Interviewer: What surface does the binder cover? The target is a BLUF domain-containing protein from Sphingomonas glacialis, and the binder is a 64-residue minibinder.

Target sequence: MALRRFIGNIPPMIHSLLYVSTQAFTPADADATIARIVTGSRRRNVRFGVTGALIATARRFAQVIEGPSDSIATLFASIRFDPSHRDVTVLLADTISERRFGEWSLAYHGLAPYLEHVVAPMVASRTVTERDGHRLISVMRYLAAEPIWASTVHTTAES

Starting binder sequence: MNEYLLWVTFPNASGMSKEELKELALKKAKEKFGDDYEVKMIAVDDEYQDDDDIDVFVFLRKIR

The predicted pose of the binder on its target:
């Protein structure tokens, strides 16, 4: 009885989901396609109380999303069916006590070719360990905080 | 390719300071990449605590 009441006073559990995938568009379409994905994701993330990060390598995506469990479930269902990628592979799905990417509705780091050799083997793999997923999240958090390594590709342009 | 990410795991290193871990990671990076690369940043991962191993990430850029 009393423990159920204290659950209401404890900060909400944050759900975290890390996935990797293969881009399903040509290099010629990449800049415009990724710009639309980032813009749309940032708007939806704000609406759903979600934060996270997205990395685009030469051929892959890696994304982490954080937020309320129902928000994560809703967004991931949409992500899974997005025709912009395929072979969506969940590496980690857990609960965390604090957001890792709380400053961003979506931190984006594009043109990270040095990460292709890390991400590509994880797609559709059954041998990726929990530690490998954690390493990837840690790199993504570091890149979000240290933009000096960010690509010169800007997803929003002023005209 | 001008940028590299070196992932280093130090076994049983949870008792080591961040300064010690960065020095070890810098040494490994210099041994592998020599003087043709500069180390731009070193990040010690201190949030994953399921075991005593510590990951360190070294970001390098080619300068020659």
């Amino acid at each position: 009885m009393a423990l159920r009441r204290f659950i209401g006073n404890i900060p909400p559990m944050i759900h975290s989901l890390l996935y990797v995938s293969t881009q399903a568009f040509t290099p010629a379409d990449a800049d415009a396609t990724i710009a639309r994905i980032v813009t749309g994701s940032r708007r939806r993330n704000v609406r759903f109380g979600v934060t996270g990060a997205l990395i685009a390598t030469a051929r892959r995506f890696a994304q982490v999303i954080e937020g309320p469990s129902d928000s994560i479930a809703t967004l991931f269902a949409s992500i899974r069916f997005d025709p912009s990628h395929r072979d969506v592979t969940v590496l980690l799905a857990d609960t965390i006590s604090e957001r890792r990417f709380g400053e961003w509705s979506l931190a984006y780091h594009g043109l990270a070719p040095y990460l292709e050799h890390v991400v590509a083997p994880m797609v559709a793999s059954r041998t990726v360990t929990e530690r490998d997923g954690h390493r990837l999240i840690s790199v993504m958090r570091y890149l979000a905080a240290e933009p000096i390594w960010a690509s010169t590709v800007h997803t929003t342009a002023e005209s | 390719m001008n940028e590299y990410l070196l992932w280093v795991t130090f076994p049983n290193a949870s008792g080591m300071s961040k300064e010690e871990l960065k020095e070890l990671a810098l040494k490994k990076a210099k041994e592998k990449f020599g003087d043709d690369y500069e180390v731009k940043m070193i990040a010690v991962d201190d949030e994953y605590q399921d075991d005593d191993d510590i990951d360190v990430f070294v970001f390098l850029r080619k300068i020659r």

Designer: It covers a mostly helical face and an adjoining loop. The binder's three strands lie across target residues such as Tyr114, Val139, Tyr142 and Trp149, while its acidic loop runs beside several target arginines. Every structure and outcome described here is computed, not measured.

Interviewer: The first trial is E47D, in that acidic loop. What happens?

Designer: The modelled interface improves. Binder Glu47 forms salt bridges with target Arg100 and Arg141 and lies against the latter. The shorter Asp47 keeps only the Arg141 bridge, so the contacts alone don't explain the gain. This becomes the running best, the design that new mutations are made on and compared with.

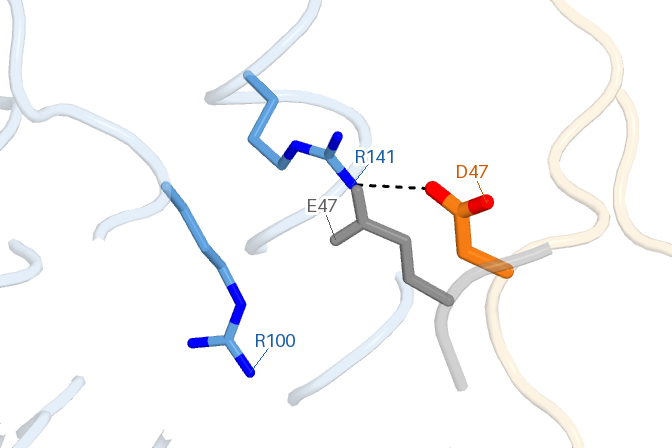
E47D beside target Arg100 and Arg141, with the old side chain gray, the new one orange and target residues blue. Only one of the repeated predictions is pictured each time, with dashes for its possible hydrogen bonds; only those that persist from model to model count as bonds in the text.

Interviewer: What about T9E+Y48T?

Designer: The pair is predicted to weaken binding and is dropped. Binder Thr9, on the first strand, only grazes target Arg131 and Arg135, while loop residue Tyr48 rests against target Arg131 and His134. The variant cannot be placed reliably. Threonine may be too small to replace the ring, but the mutations aren't tested separately.

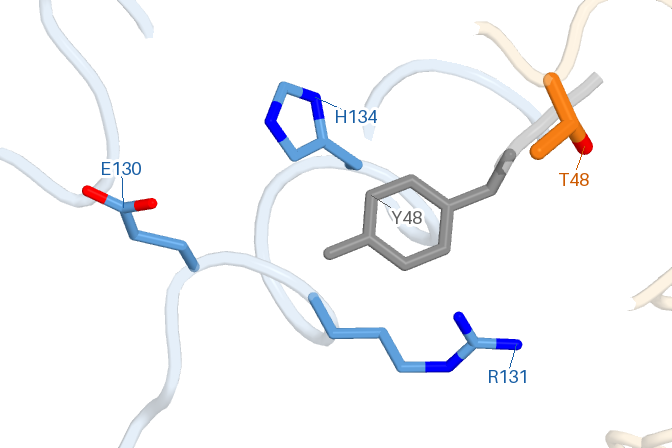
Y48T with target Glu130, Arg131 and His134.

Interviewer: And D51Q+D55Y?

Designer: The modelled interface deteriorates sharply, so both aspartates stay. In the binder's loop, Asp51 pairs with target Arg131, and on its third strand Asp55 bridges to target Arg131 and Arg135. The variant has no dependable pose, but removing negative charges that face these arginines is a likely cause.

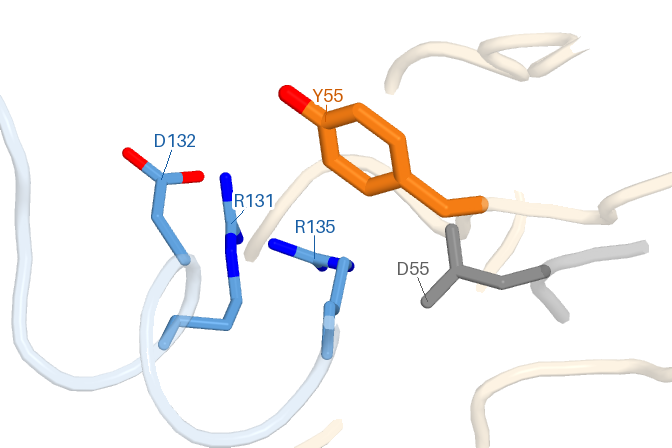
D55Y with target Arg131, Asp132 and Arg135.

Interviewer: How does F57Y+F59Y fare, on the third strand?

Designer: Predicted binding weakens, and the phenylalanines are kept. Binder Phe57 sits against target Arg135, Ser138, Val139 and Tyr142, and binder Phe59 against target Leu143 and Trp149. Where the tyrosines would sit is uncertain. Burying a hydroxyl without a hydrogen-bond partner is costly, which could apply at either position.

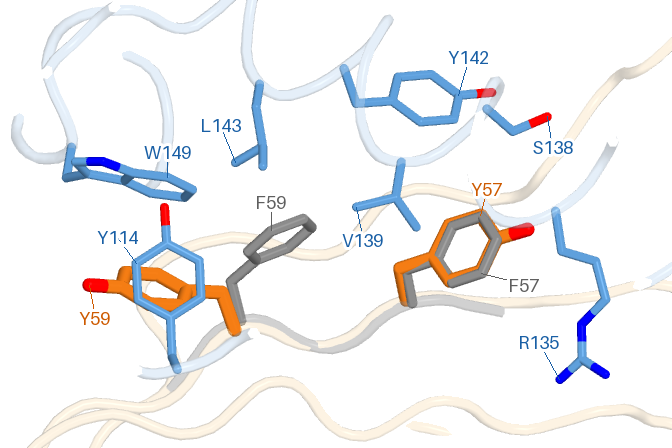
F57Y+F59Y among target Tyr114, Arg135, Ser138, Val139, Tyr142, Leu143 and Trp149.

Interviewer: Further along that strand, what does R61I do?

Designer: It makes the modelled interface deteriorate and is not kept. Binder Arg61 lies against target Trp149, whereas the isoleucine variant has no trustworthy placement. A long, charged side chain may suit this position better than a branched, oily one.

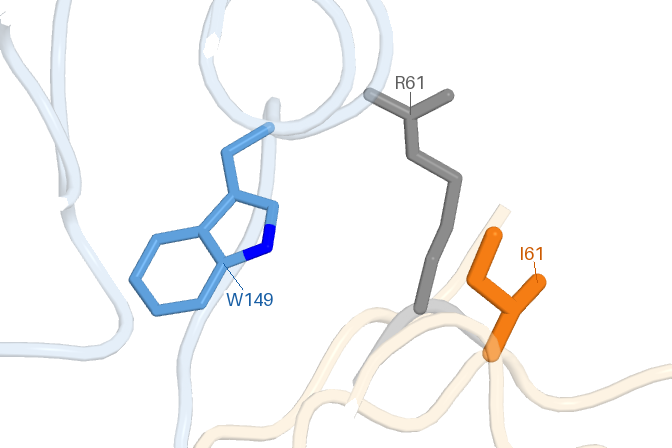
R61I beside target Trp149.

Interviewer: Next is A43I+I54V.

Designer: The modelled interface improves, and both mutations enter the running best. On the binder's second strand, Ile43 meets target Tyr142 as alanine did, with more nonpolar surface to offer. On the third, Val54 only brushes target Arg131, like the isoleucine before it. The binder also shifts: its Asp45 gains a hydrogen bond to target Tyr142, and its Asp50 no longer sits near the like charge of target Glu130. These changes plausibly help, though neither mutation can take sole credit.

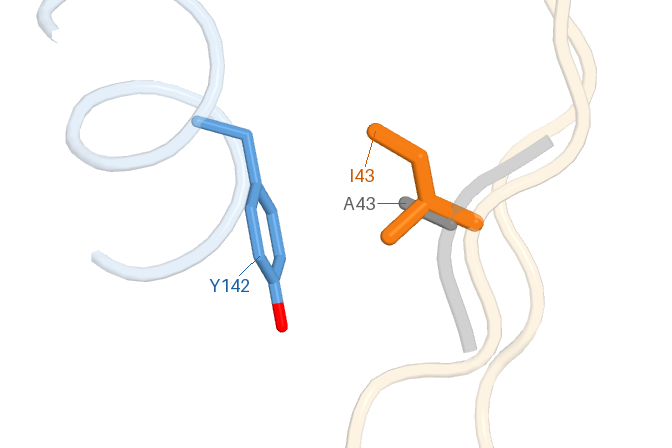
A43I beside target Tyr142.

Interviewer: What comes of M41L, on the second strand?

Designer: Predicted binding is essentially unchanged, so methionine stays. Binder Met41 touches target Ile148, while Leu41 finds no lasting contact. Elsewhere, target Tyr114 gains binder Met1 as a neighbour and loses binder Phe59. The methionine's packing seems either minor or easily offset.

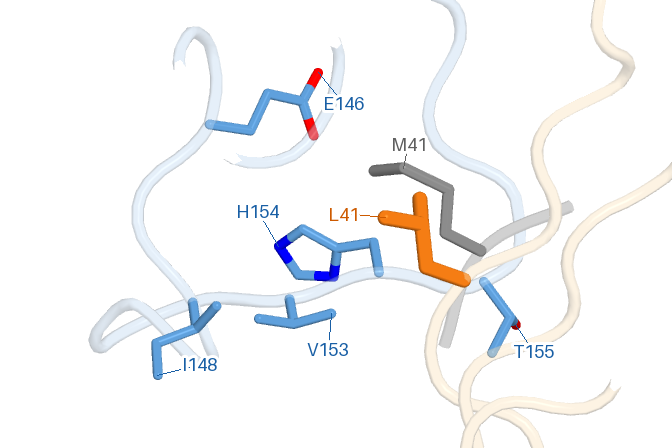
M41L with target Glu146, Ile148, Val153, His154 and Thr155.

Interviewer: And E3L+F57L?

Designer: That is predicted to weaken binding greatly, and it is discarded. Binder Glu3, on the first strand, lies against target Tyr114 and Trp149, and binder Phe57 covers target Ser138, Val139 and Tyr142. No reliable pose emerges for the variant. Leucine might fill the ring's space poorly, but losing the glutamate could matter too.

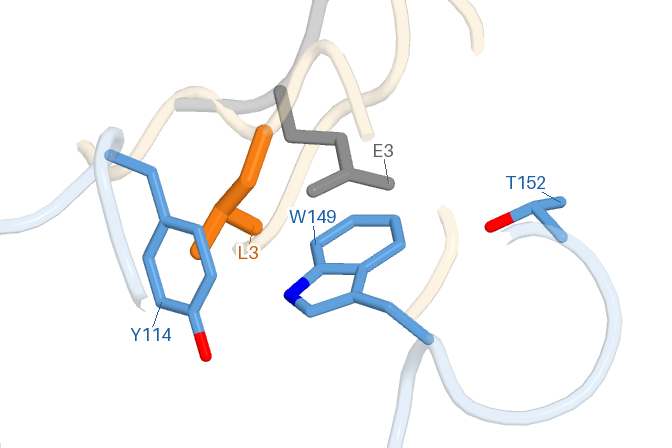
E3L, with the variant laid onto the earlier design's pose, near target Tyr114, Trp149 and Thr152.

Interviewer: What about L5F, on the first strand?

Designer: It is predicted to strengthen binding and is carried forward. Binder Leu5 contacts target Leu115 and Val139, with a backbone hydrogen bond to target His117. Phe5 keeps all of that and also reaches target Tyr114 and Val118. The larger ring appears to fill this hydrophobic patch more fully, even though binder Arg61 loses touch with target Trp149.

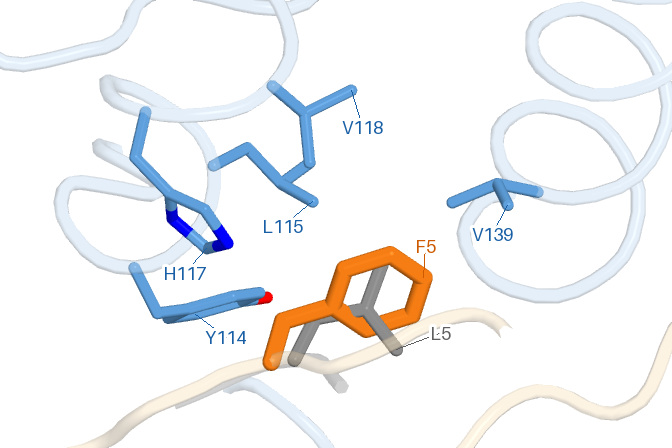
L5F among target Tyr114, Leu115, His117, Val118 and Val139.

Interviewer: How does the charge reversal E3K turn out?

Designer: The modelled interface holds about level, and the running best keeps Glu3. That glutamate rests on target Tyr114. Lys3 does too, while also touching target Trp149 and hydrogen-bonding to the target backbone at Trp149 and Ser151. Binder Met41 picks up target Glu146 as well. Extra contacts need not add up to a better prediction.

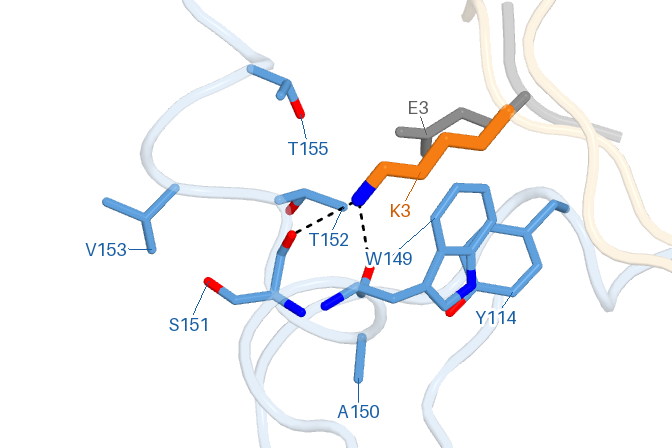
E3K with nearby target residues, including Tyr114, Trp149 and Ser151.

Interviewer: Then E3P+I43A?

Designer: The modelled interface deteriorates badly, and neither is kept. Binder Pro3 still touches target Tyr114, and binder Ala43 still touches target Tyr142, but binder Asp45 loses its hydrogen bond and packing with Tyr142. That bond appeared when Ile43 came in, suggesting that isoleucine supports it. Proline can also disrupt a strand, so the blame remains unresolved.

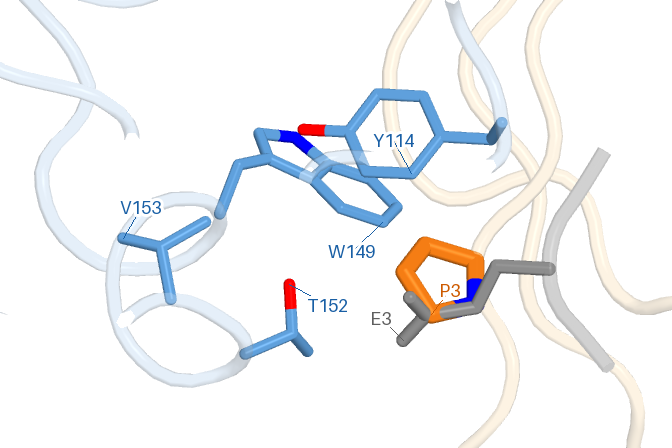
E3P with target Tyr114, Trp149, Thr152 and Val153.

Interviewer: What does M1R+D55M give?

Designer: Much weaker predicted binding, so the running best stands. Met1, at the binder's tip, has no stable target contact, whereas binder Asp55 pairs with target Arg131 and Arg135. The variant's placement is uncertain, but methionine cannot form those salt bridges. Both trials that replace Asp55 fare very poorly, which points to its charge, although each includes another mutation.

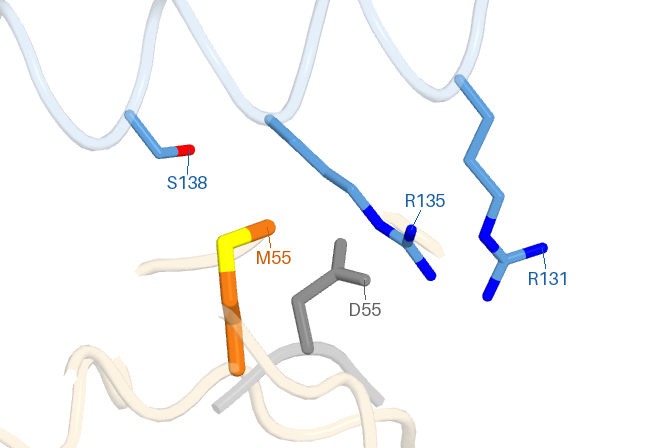
D55M with target Arg131, Arg135 and Ser138.

Interviewer: And D46E+R61K?

Designer: The modelled interface improves, making this the running best. In the binder's loop, Asp46 scarcely reaches target Tyr142, while Glu46 makes a backbone hydrogen bond to it. Binder Asp47 also settles against target Arg141. Neither arginine nor lysine at binder position 61 holds a steady contact here. A better-seated loop is a reasonable guess, but the two mutations aren't separated.

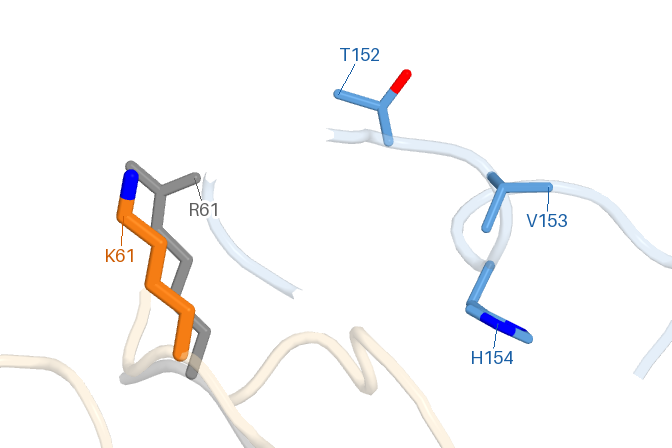
R61K with target Thr152, Val153 and His154.

Interviewer: What happens with K40R+F59Y?

Designer: Binding is predicted to weaken markedly, and the pair is set aside. Binder Lys40, on the second strand, leans on target Trp149, but Arg40 has no steady partner. Binder Phe59 contacts target Tyr114, Leu143 and Ile148, whereas Tyr59 meets only Trp149. Binder Tyr4 gains packing and a hydrogen bond with target His117, yet binder Phe5 and Asp47 lose their packing on target Val118 and Arg141, respectively. Tyr59 again accompanies a setback, so this nonpolar spot may tolerate a hydroxyl poorly.

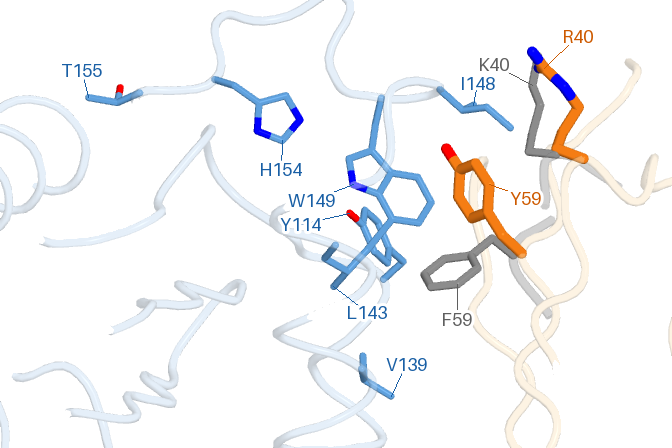
K40R+F59Y with target residues including Tyr114, Leu143, Ile148 and Trp149.

Interviewer: How about M41K+R64Q?

Designer: This pair is predicted to strengthen binding and joins the running best. Binder Lys41 keeps methionine's contact with target Ile148 and adds a salt bridge to target Glu146. Lysine seems well suited, with a hydrocarbon stem for packing and a charged tip that leucine lacked. The binder's terminal residue 64 has no lasting contact before or after, so the bridge is the likelier explanation, though it isn't isolated.

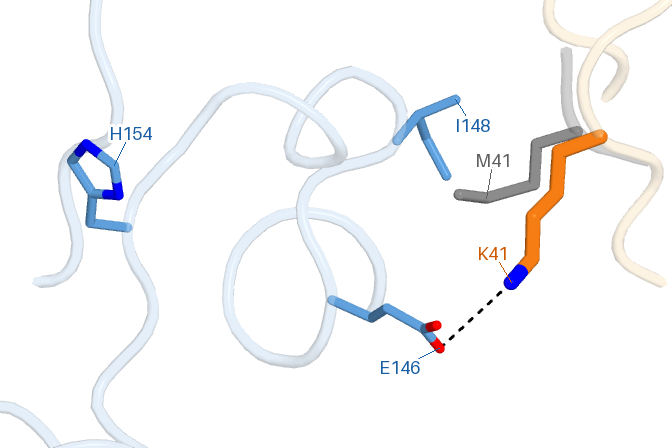
M41K with target Glu146, Ile148 and His154.

Interviewer: What does M1E+E3K do?

Designer: The modelled interface deteriorates steeply, and the pair is dropped. Binder Glu1 rests on target Pro113, which Met1 only skimmed, and binder Lys3 touches target Tyr114 and Trp149 just as Glu3 does. The contacts don't account for the decline.

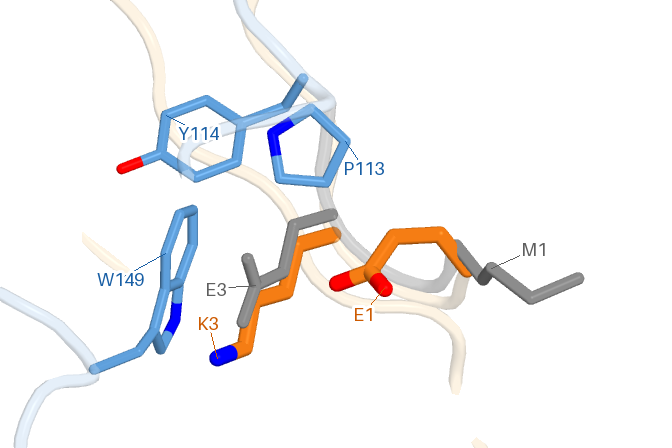
M1E+E3K with target Pro113, Tyr114 and Trp149.

Interviewer: And E3K+M16K?

Designer: Predicted binding is far weaker, so neither is adopted. Binder Lys3 keeps target Trp149 and hydrogen-bonds to the backbone of target Ile148, but leaves Tyr114. Position 16, in a binder loop, has no steady contact either way. The hydrogen bonds from binder Thr9 to target Arg135 and from binder Asp45 to target Tyr142 disappear, as does binder Lys41's packing on Ile148. That suggests a disturbance spread across the interface.

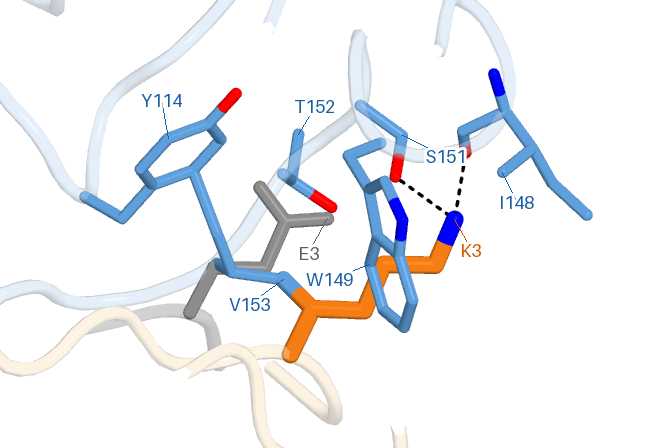
E3K with target residues including Tyr114, Ile148 and Trp149.

Interviewer: What about E3K+K27Q?

Designer: The modelled interface deteriorates greatly, leaving the running best unchanged. Binder Lys3 retains target Tyr114 and Trp149 and adds a hydrogen bond to the latter's backbone. Position 27, on the binder's helix, makes no stable target contact in either form. Binder Trp7 loses target Met122, binder Glu46 loses its bond to target Tyr142, and binder Phe59 loses target Tyr114. E3K is common to these three setbacks but was neutral alone on an earlier design, so either its effect depends on the background or its companions contribute.

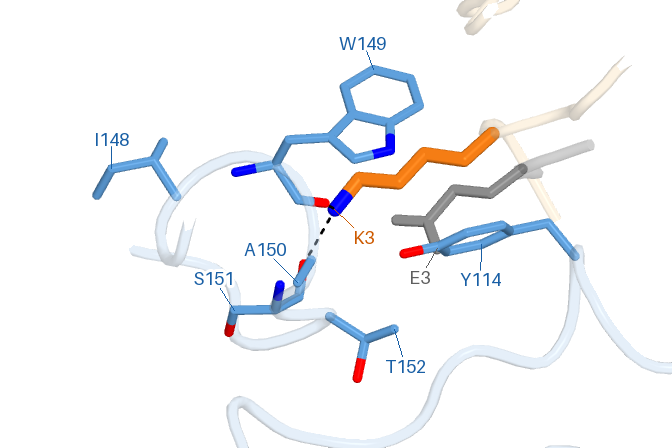
E3K with target Tyr114, Ile148, Trp149, Ala150, Ser151 and Thr152.

Interviewer: Which design is best overall?

Designer: The one carrying L5F+M41K+A43I+D46E+E47D+I54V+R61K+R64Q. It is predicted to bind far better than the starting design, and its interface is modelled with confidence.

Final binder sequence: MNEYFLWVTFPNASGMSKEELKELALKKAKEKFGDDYEVKKIIVDEDYQDDDDVDVFVFLKKIQ

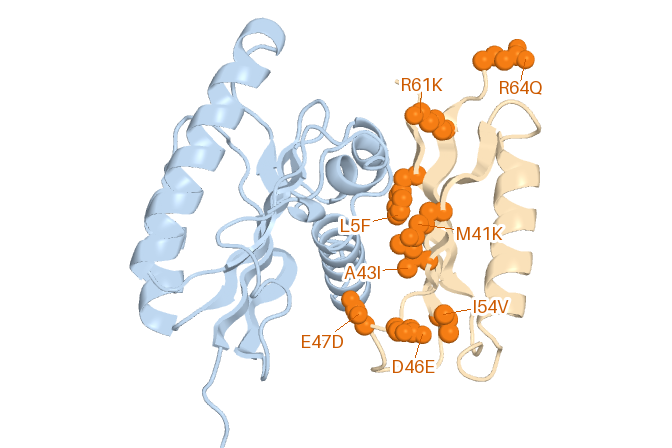
The whole final complex, with the target pale blue, the binder pale orange and side chains that differ from the start as orange spheres.

Interviewer: So what does this target want from a binder?

Designer: The predictions favor a sheet bearing large nonpolar side chains. Binder Phe5 and Trp7 cover the patch around target Val118 and Val139, binder Ile43 and Phe57 meet target Tyr142, and binder Phe59 reaches target Tyr114, Leu143, Ile148 and Trp149.

Around that core, they favor complementary charges: binder Asp51 and Asp55 for target Arg131, with Asp55 also serving Arg135, binder Asp47 for target Arg141, and binder Lys41 for target Glu146. The binder's Thr9, Asp45 and Glu46 supply hydrogen bonds, while its Glu3, Lys40 and Tyr48 add packing.

The cautions come mostly from paired mutations, so they are less certain. The predictions disfavor neutralizing the binder's Asp51 and Asp55, adding hydroxyls to Phe57 and Phe59, shrinking Phe57 or Tyr48, and putting isoleucine at position 61. No replacement tried for binder Glu3 brings a predicted gain, even when it adds contacts.